The target was a response regulator from Myxococcia, possibly a single domain of it.

Target sequence: MPTTSDSSCSVLVVEDAVSAGSTLARLLREDGYEVEVVLDGEAAMHRLARAPTPDVLVTDYRLPRADGLEVATFGRRLHPDLGVVMVTSYPEVIARIAPRADVPTVMLSKPLIYAELTRVLEAMSARLLAPA

Starting minibinder sequence: MSEEEELKKLVKELVEALKEVAEEIKKKPDEIPAGKKLAEKLRVIFRHGKPPEAIIILPNKVIMITEEGIVIEFDLKKAEVTKIEKKQ

Structure prediction before any mutation:
């Protein structure tokens, strides 16, 4: 069983709107997540290539410099177990064009319902804490 | 329409939608999750006006973020705006 002091889920939030990203990060940090925010897809990919790797990527689909699917594909190439949550106005459309992966991308619709996000993150965090 | 007038219209439409959801919560508090009902109403509003940059729906409040970086918080139980701030 994991220890509470050493077992926080780390989340990389990709959001080009500064106030939206900082607001979401504050909410998640209040719920015990370790959160970093980047403003575009290129910054996200650079961060995913550096240790320590975030446990979960939370990203919009539409981003400057690289879309959320490009970021997710890049991150999962490096870390096949990376959790991915994609927030979009068109989750059914994006799901159809998303590449297949062993760990599926969770699509959430806009407007973002925060409880849906935390439910997904709790499920992803529980998987990370389980021994192989 | 000026930028200020567009913001006032968006805030008014948001407040009206939030008040409708708040009234539904009071009438039937356990029937339909307020967040999903509100999300549906707000999607309709977005198709007819300038949408905010982001909206985050929590169990007891809604946070709206404008393109200008203004953060607006609305209390769903009180059906009123409780905070407006501009982040730097």
């Amino acid at each position: 069983m994991p220890t509470t002091s050493d077992s926080s889920c780390s989340v990389l939030v990709v959001e080009d709107a500064v106030s939206a990203g900082s607001t979401l990060a504050r909410l998640l940090r209040e719920d015990g997540y370790e959160v970093e925010v980047v403003l575009d897809g290129e910054a996200a990919m650079h961060r995913l290539a550096r240790a320590p790797t975030p446990d979960v990527l939370v990203t919009d689909y539409r981003l400057p410099r690289a879309d959320g699917l490009e970021v997710a594909t890049f991150g999962r190439r490096l870390h096949p177990d990376l959790g991915v949550v994609m927030v979009t106005s068109y989750p059914e459309v994006i799901a159809r064009i998303a590449p297949r992966a062993d760990v599926p991308t969770v699509m959430l619709s806009k407007p973002l319902i925060y409880a849906e996000l935390t439910r997904v993150l709790e499920a992803m965090s529980a998987r990370l804490l389980a021994p192989a | 329409m000026s930028e200020e007038e567009e913001l006032k219209k968006l805030v008014k439409e948001l407040v009206e939608a939030l008040k409708e959801v708040a009234e539904e919560i009071k009438k039937k508090p356990d029937e339909i999750p307020a967040g999903k009902k509100l999300a549906e109403k707000l999607r309709v509003i977005f198709r007819h006006g300038k949408p905010p940059e982001a909206i985050i729906i929590l169990p007891n409040k809604v946070i709206m973020i404008t393109e200008e970086g203004i953060v607006i918080e609305f209390d769903l139980k009180k059906a009123e705006v409780t905070k407006i701030e501009k982040k730097q």

All structures and binding outcomes here were predicted, not measured.

The first candidate combined E31P in the binder's third helix with I70T in its third strand, where neither original residue had a steady target contact. Following these replacements, the predicted complex was more stable, and the candidate became the working design. The new residues made no steady contact either, but two like-charge pairings disappeared: binder E53 with target E15, and binder K87 with target R26. Reduced repulsion may have helped indirectly.

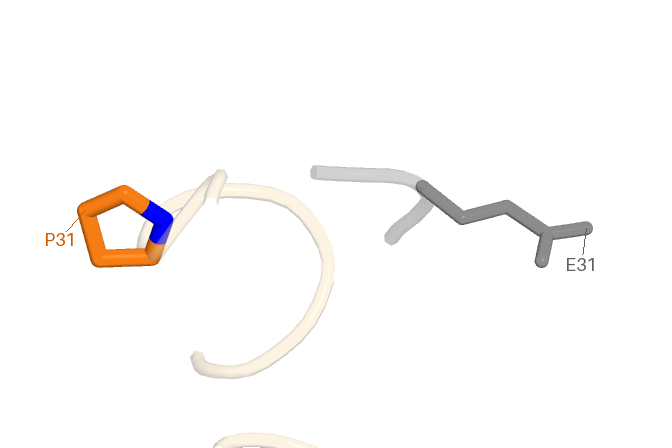
E31P, with the old binder laid onto the new pose; old side chains are gray, new ones orange and target residues blue, though none is near enough to appear here. The close-ups each come from a single predicted structure, whose polar contacts are dashed; only those that persist from model to model count as bonds in the text.

Next came G35T in the third helix and I65A in the second strand. The glycine had grazed target I113, while the isoleucine lay against target S19 and A20. Predicted binding worsened sharply, and the pair was dropped. Binder T35 settled against I113, but A65 lost A20. Shortening this side chain plausibly left the target helix poorly covered, although the threonine could also have been responsible.

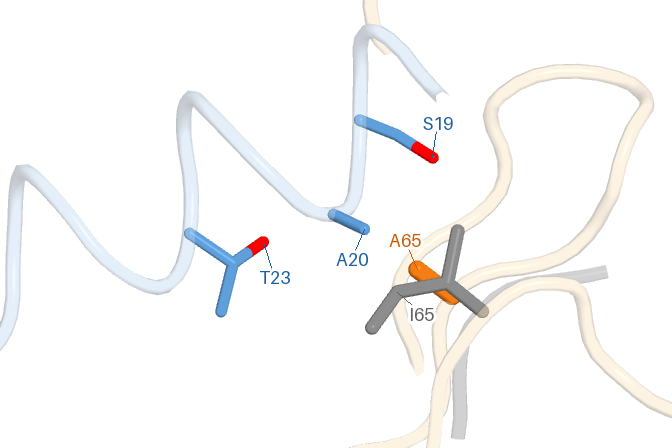
I65A beside target S19, A20 and T23.

E53P and I57V both fell in the binder's first strand. E53 had rested on target A17, and I57 had touched target P111 and I113 while forming backbone hydrogen bonds with L112 and Y114. The computed verdict on binding was strongly unfavorable. V57 kept those bonds and I113 but lost P111, P53 had no steady contact, and binder R43 let go of target K110 and P111. Proline, which lacks a backbone hydrogen bond donor, may have distorted the strand.

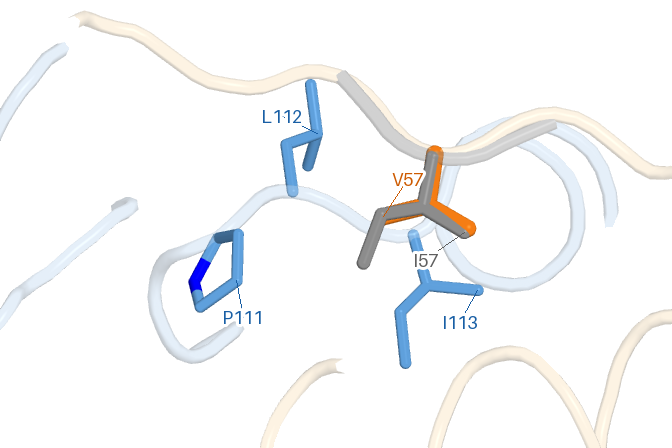
I57V beside target P111, L112 and I113.

Another candidate paired R43E in the third helix with K87A in the fourth strand. The arginine had touched target P111 and hydrogen-bonded to the K110 backbone; the lysine had only brushed target S19 and S22. The modelled binder was neither tighter nor looser, so the working design stood. E43 had no steady contact, A87 brushed S19, and binder I57 lost its packing against P111 and I113. The arginine's bond therefore seemed dispensable, unless K87A offset its loss.

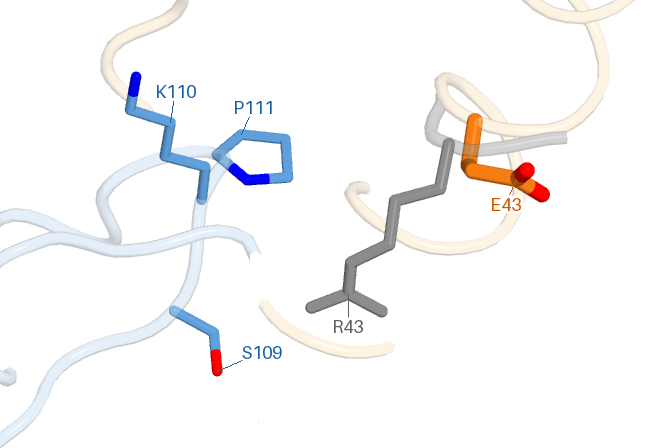
R43E beside target S109, K110 and P111.

I57F and I65R enlarged two strand isoleucines, the first lying along target P111 through Y114 and the second against target S19 and A20. With both built in, the target was predicted to find the binder a far looser partner. No reliable pose emerged, so new contacts could not be assigned. An aromatic ring or a long charged side chain may have been too much for these closely fitted sites.

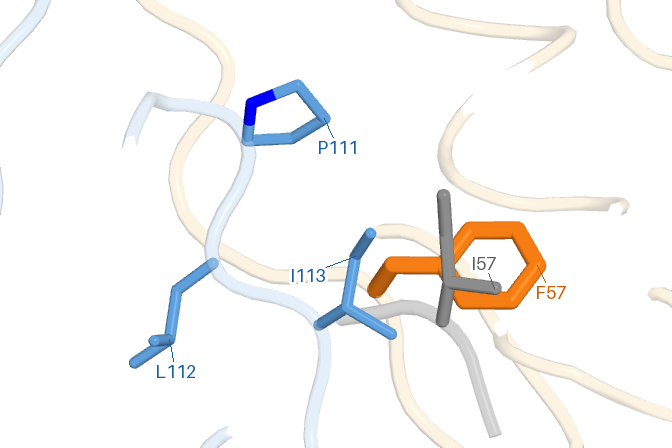
I57F with target P111, L112 and I113.

The next pair to consider was I45A, at a third-helix position without steady target contact, and K87I, where lysine had skimmed target S19 and S22. It helped predicted binding and entered the working design. Binder I87 lightly touched S19, S22 and T23, and binder I65 also reached T23. Better nonpolar coverage of that target helix may have outweighed binder E53 returning near target E15 and binder I57 losing target P111. Neither replacement was tested alone.

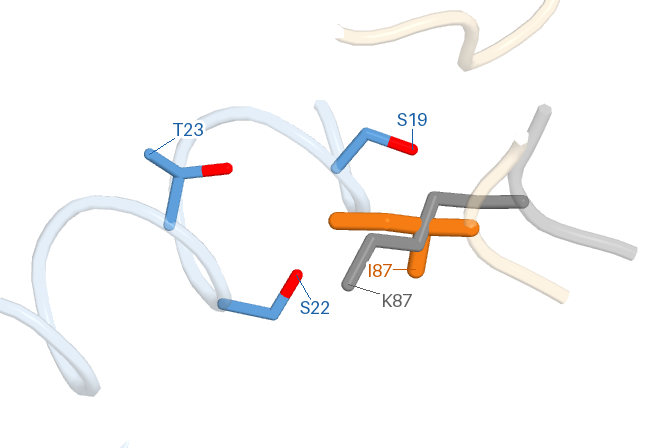
K87I beside target S19, S22 and T23.

P31I replaced a proline that by then rested on target A115, and I56L replaced a first-strand isoleucine touching target L24 and L27. Following these changes, the modelled complex was much less stable. I31 only grazed A115, L56 moved to target T23 and L112, and the salt bridge from binder E73 to target R26 disappeared. Leucine's different branching may have spoiled the fit, or the helix may have missed proline's rigidity.

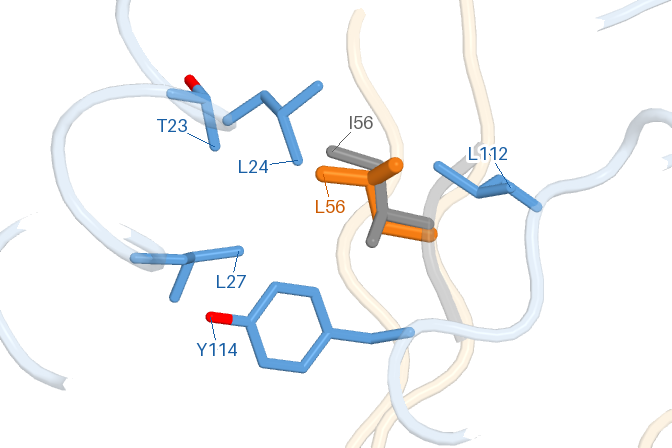
I56L among target T23, L24, L27, L112 and Y114.

L42I in the third helix and M64F in the second strand altered residues with no steady hold on the target. Predicted binding worsened, and neither was kept. Binder I42 just reached target P111, and binder I57 regained it. These contacts did not explain the decline; disturbed packing within the binder was one possibility.

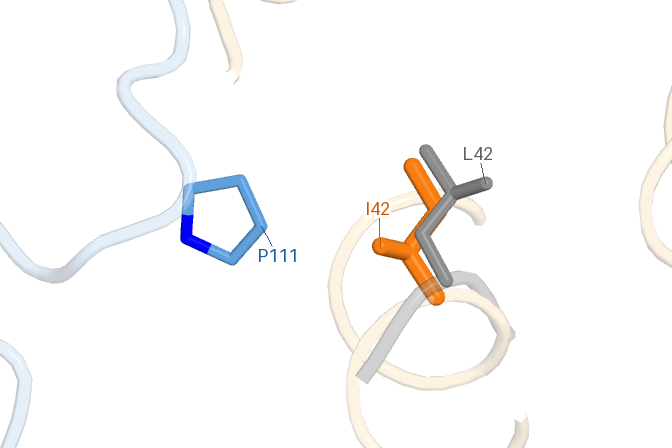
L42I beside target P111.

K36W and E53M each removed a charge. Binder K36, in the third helix, had lain against target I113 and formed a salt bridge with E116, while binder E53 had touched target A17 near the like-charged E15. The binding prediction was strongly unfavorable, with no trustworthy pose. Any relief of repulsion at E15 was apparently outweighed, perhaps by the missing salt bridge or the bulk of tryptophan.

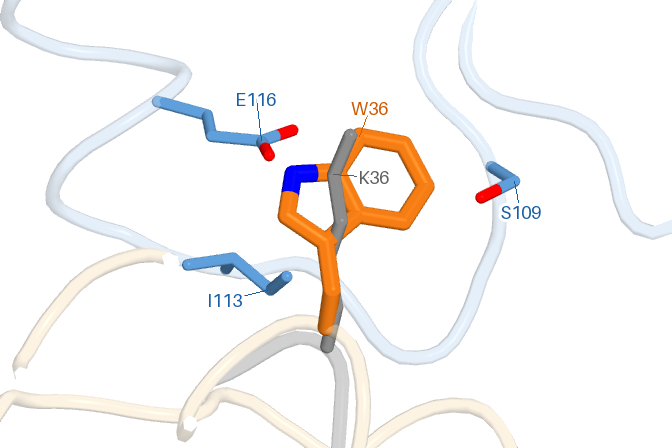
K36W with target S109, I113 and E116.

I56F and L58F put aromatic rings on the first strand, where the isoleucine had met target L24 and L27 and the leucine had met target L27 and Y114. The result was predicted to be a much looser binder than the working design. F58 kept the same partners, but F56 traded L27 for target T23 and L112. Binder I63 lost T23, and binder E73 lost its bridge to target R26, suggesting that the added bulk displaced neighboring strands.

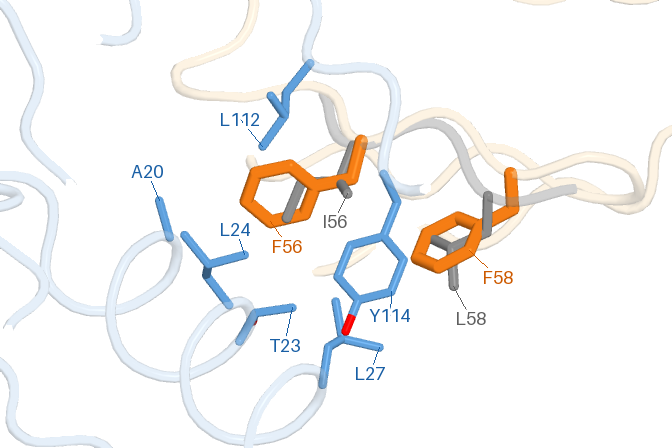
I56F and L58F among target A20, T23, L24, L27, L112 and Y114.

I32K changed a third-helix residue nestled against target A115, E116 and R119, while I65P changed the one covering target S19, A20 and T23. With these installed, the target was expected to find the binder a far looser partner. P65 retained its neighbors. K32 took over target I113 and the E116 salt bridge from binder K36, and binder P31 left A115. The new bridge thus seemed merely to replace an existing one, and proline may also have strained the second strand.

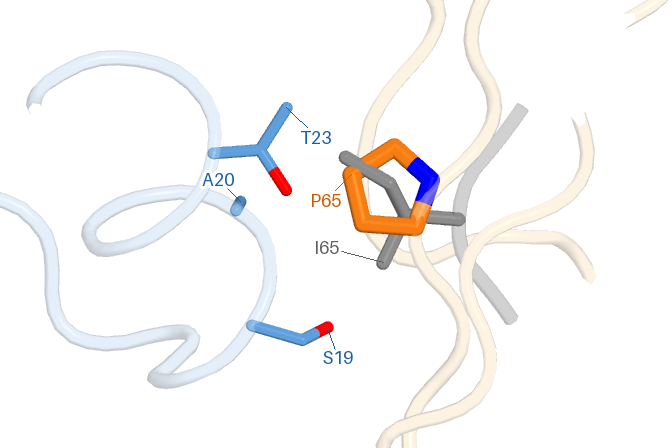
I65P beside target S19, A20 and T23.

Then came A39V, at a third-helix alanine touching target P111, and E73D, at the third-strand glutamate paired with target R26. Together they hurt predicted binding. V39 added target I113, but binder R43 lost P111, and D73 made no steady contact. Aspartate kept the charge but was probably too short to reach R26.

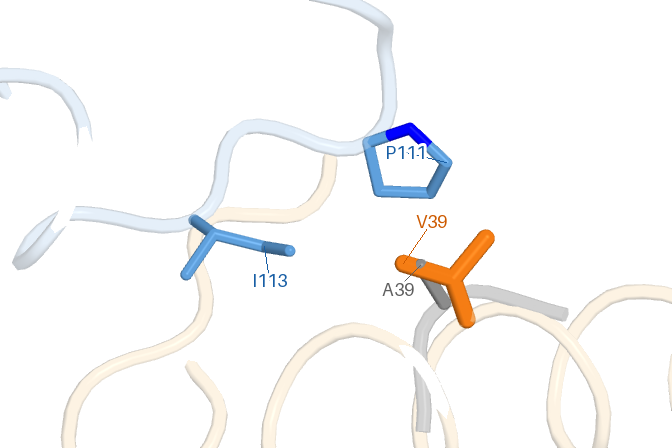
A39V beside target P111 and I113.

I32Y and A39Y placed tyrosines on the third helix, where the isoleucine had contacted target A115, E116 and R119 and the alanine target P111. Following these replacements, the computed complex was far less stable. Y32 touched only target I113, Y39 had no steady partner, and binder P31 and K36 lost their contacts, including the salt bridge. The rings likely prevented the helix from seating closely.

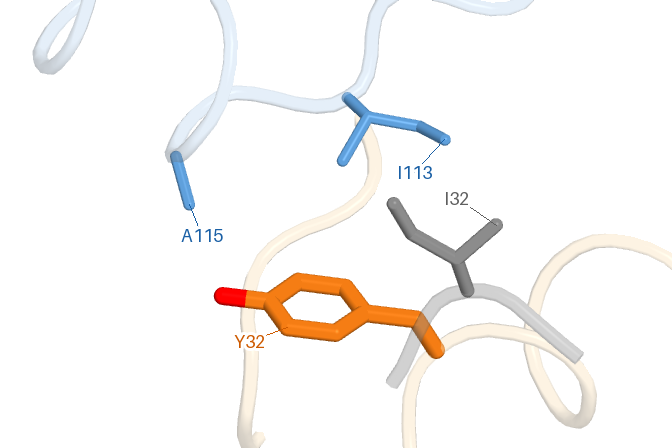
I32Y with target I113 and A115, the old binder laid onto the new pose.

R43K replaced the arginine that touched target P111 and bonded to the K110 backbone, and F74Y replaced a third-strand residue without steady target contact. Predicted binding improved, and both joined the working design. K43 kept P111 without the hydrogen bond, and Y74 gained no steady contact. The contacts did not explain the gain, though they again suggested that the bond was unnecessary.

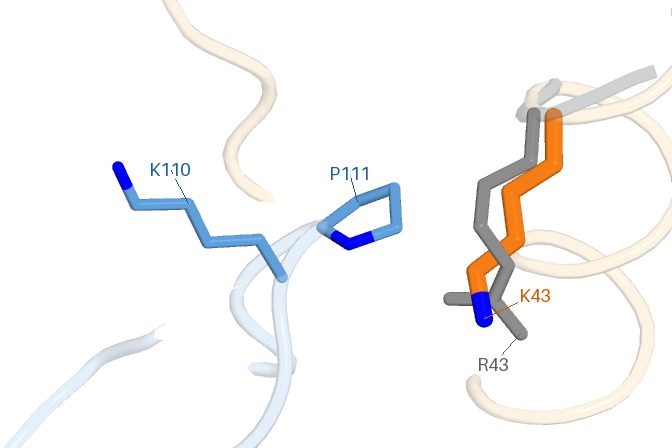
R43K beside target K110 and P111.

K19R in the binder's first helix came with T70I, which restored the starting residue in its third strand. Neither old residue had steadily touched the target. The computed call on binding was strongly unfavorable. The new residues made no steady contacts either, leaving the result unexplained. It was consistent with the first candidate in favoring threonine at binder position 70, but each comparison included a second replacement.

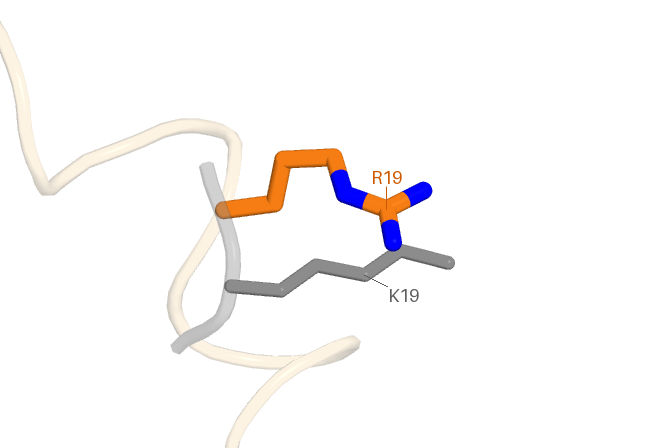
Binder K19R, with no target residue near enough to be drawn.

E53K reversed the charge beside target E15 and A17, while I63T put a smaller, polar residue where the second strand had met target T23 and L27. The pair was predicted to make a much looser binder. The pose changed, with K53 forming a backbone hydrogen bond to target S109 and T63 making no steady contact. No salt bridge to E15 appeared, and losing the nonpolar support at position 63 may have helped unseat the binder.

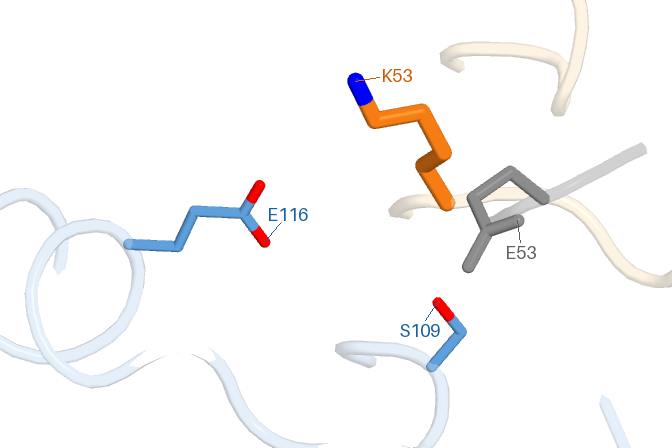
E53K with target S109 and E116, the old binder laid onto the new pose.

K43V replaced the lysine on target P111, and I57Q the isoleucine that touched target I113 and paired with the L112 and Y114 backbone. With both introduced, the target was predicted to find the binder a far looser partner. The pose shifted: V43 and Q57 only grazed P111 and I113, respectively, position 57 lost its backbone bonds, and binder L58 left target L27 and Y114. New salt bridges, from binder D30 to target R119 and binder E53 to target K110, apparently could not make up for the slipped strand.

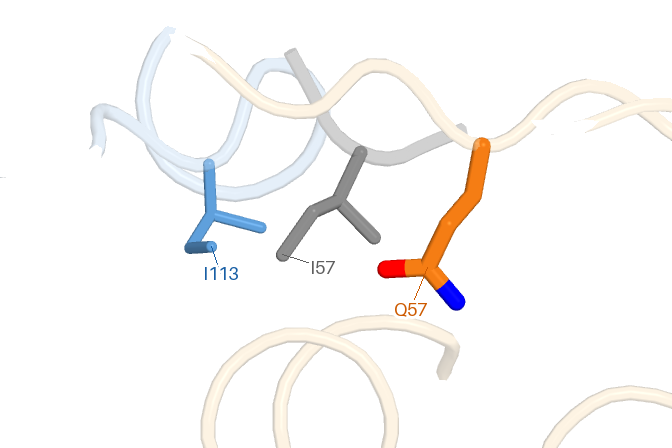
I57Q with target I113, the old binder laid onto the new pose.

The best design carried E31P, R43K, I45A, I70T, F74Y and K87I. It was predicted to bind far better than the start, with a confidently modelled interface.

Final sequence: MSEEEELKKLVKELVEALKEVAEEIKKKPDPIPAGKKLAEKLKVAFRHGKPPEAIIILPNKVIMITEEGTVIEYDLKKAEVTKIEKIQ

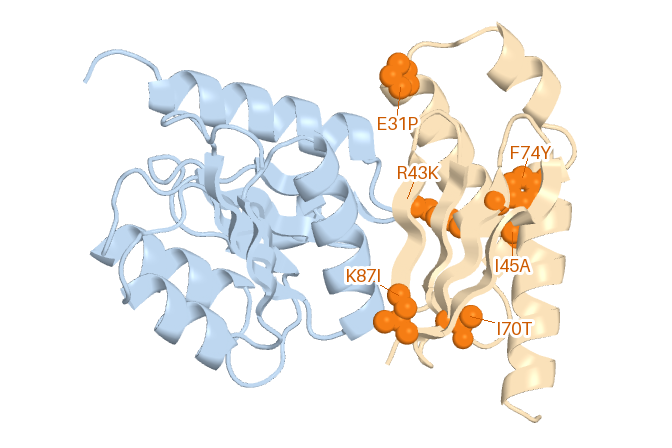
The final complex, with the target pale blue, the binder pale orange and side chains that differ from the start as orange spheres.

The predictions favored a binder whose first strand paired with the target backbone, through I55 to target L112 and I57 to target L112 and Y114. Around that pairing they favored medium-sized aliphatic side chains: binder I56, L58 and I63 against target L27, and binder I65 over target S19, A20 and T23. The third helix fitted best with P31 and I32 at target A115, and a small A39 and a lysine at 43 against target P111. Salt bridges from binder K36 to target E116 and binder E73 to target R26 flanked these contacts, the latter apparently needing glutamate's length.

Because replacements came in pairs, individual preferences remained inferences. The predictions disfavored candidates with aromatic residues at binder positions 32, 36, 39 or 56 through 58, prolines in the contacting strands, or shorter, polar or differently branched substitutes for the interface isoleucines. They favored leaving that nonpolar center intact and making changes at its rim or away from the target.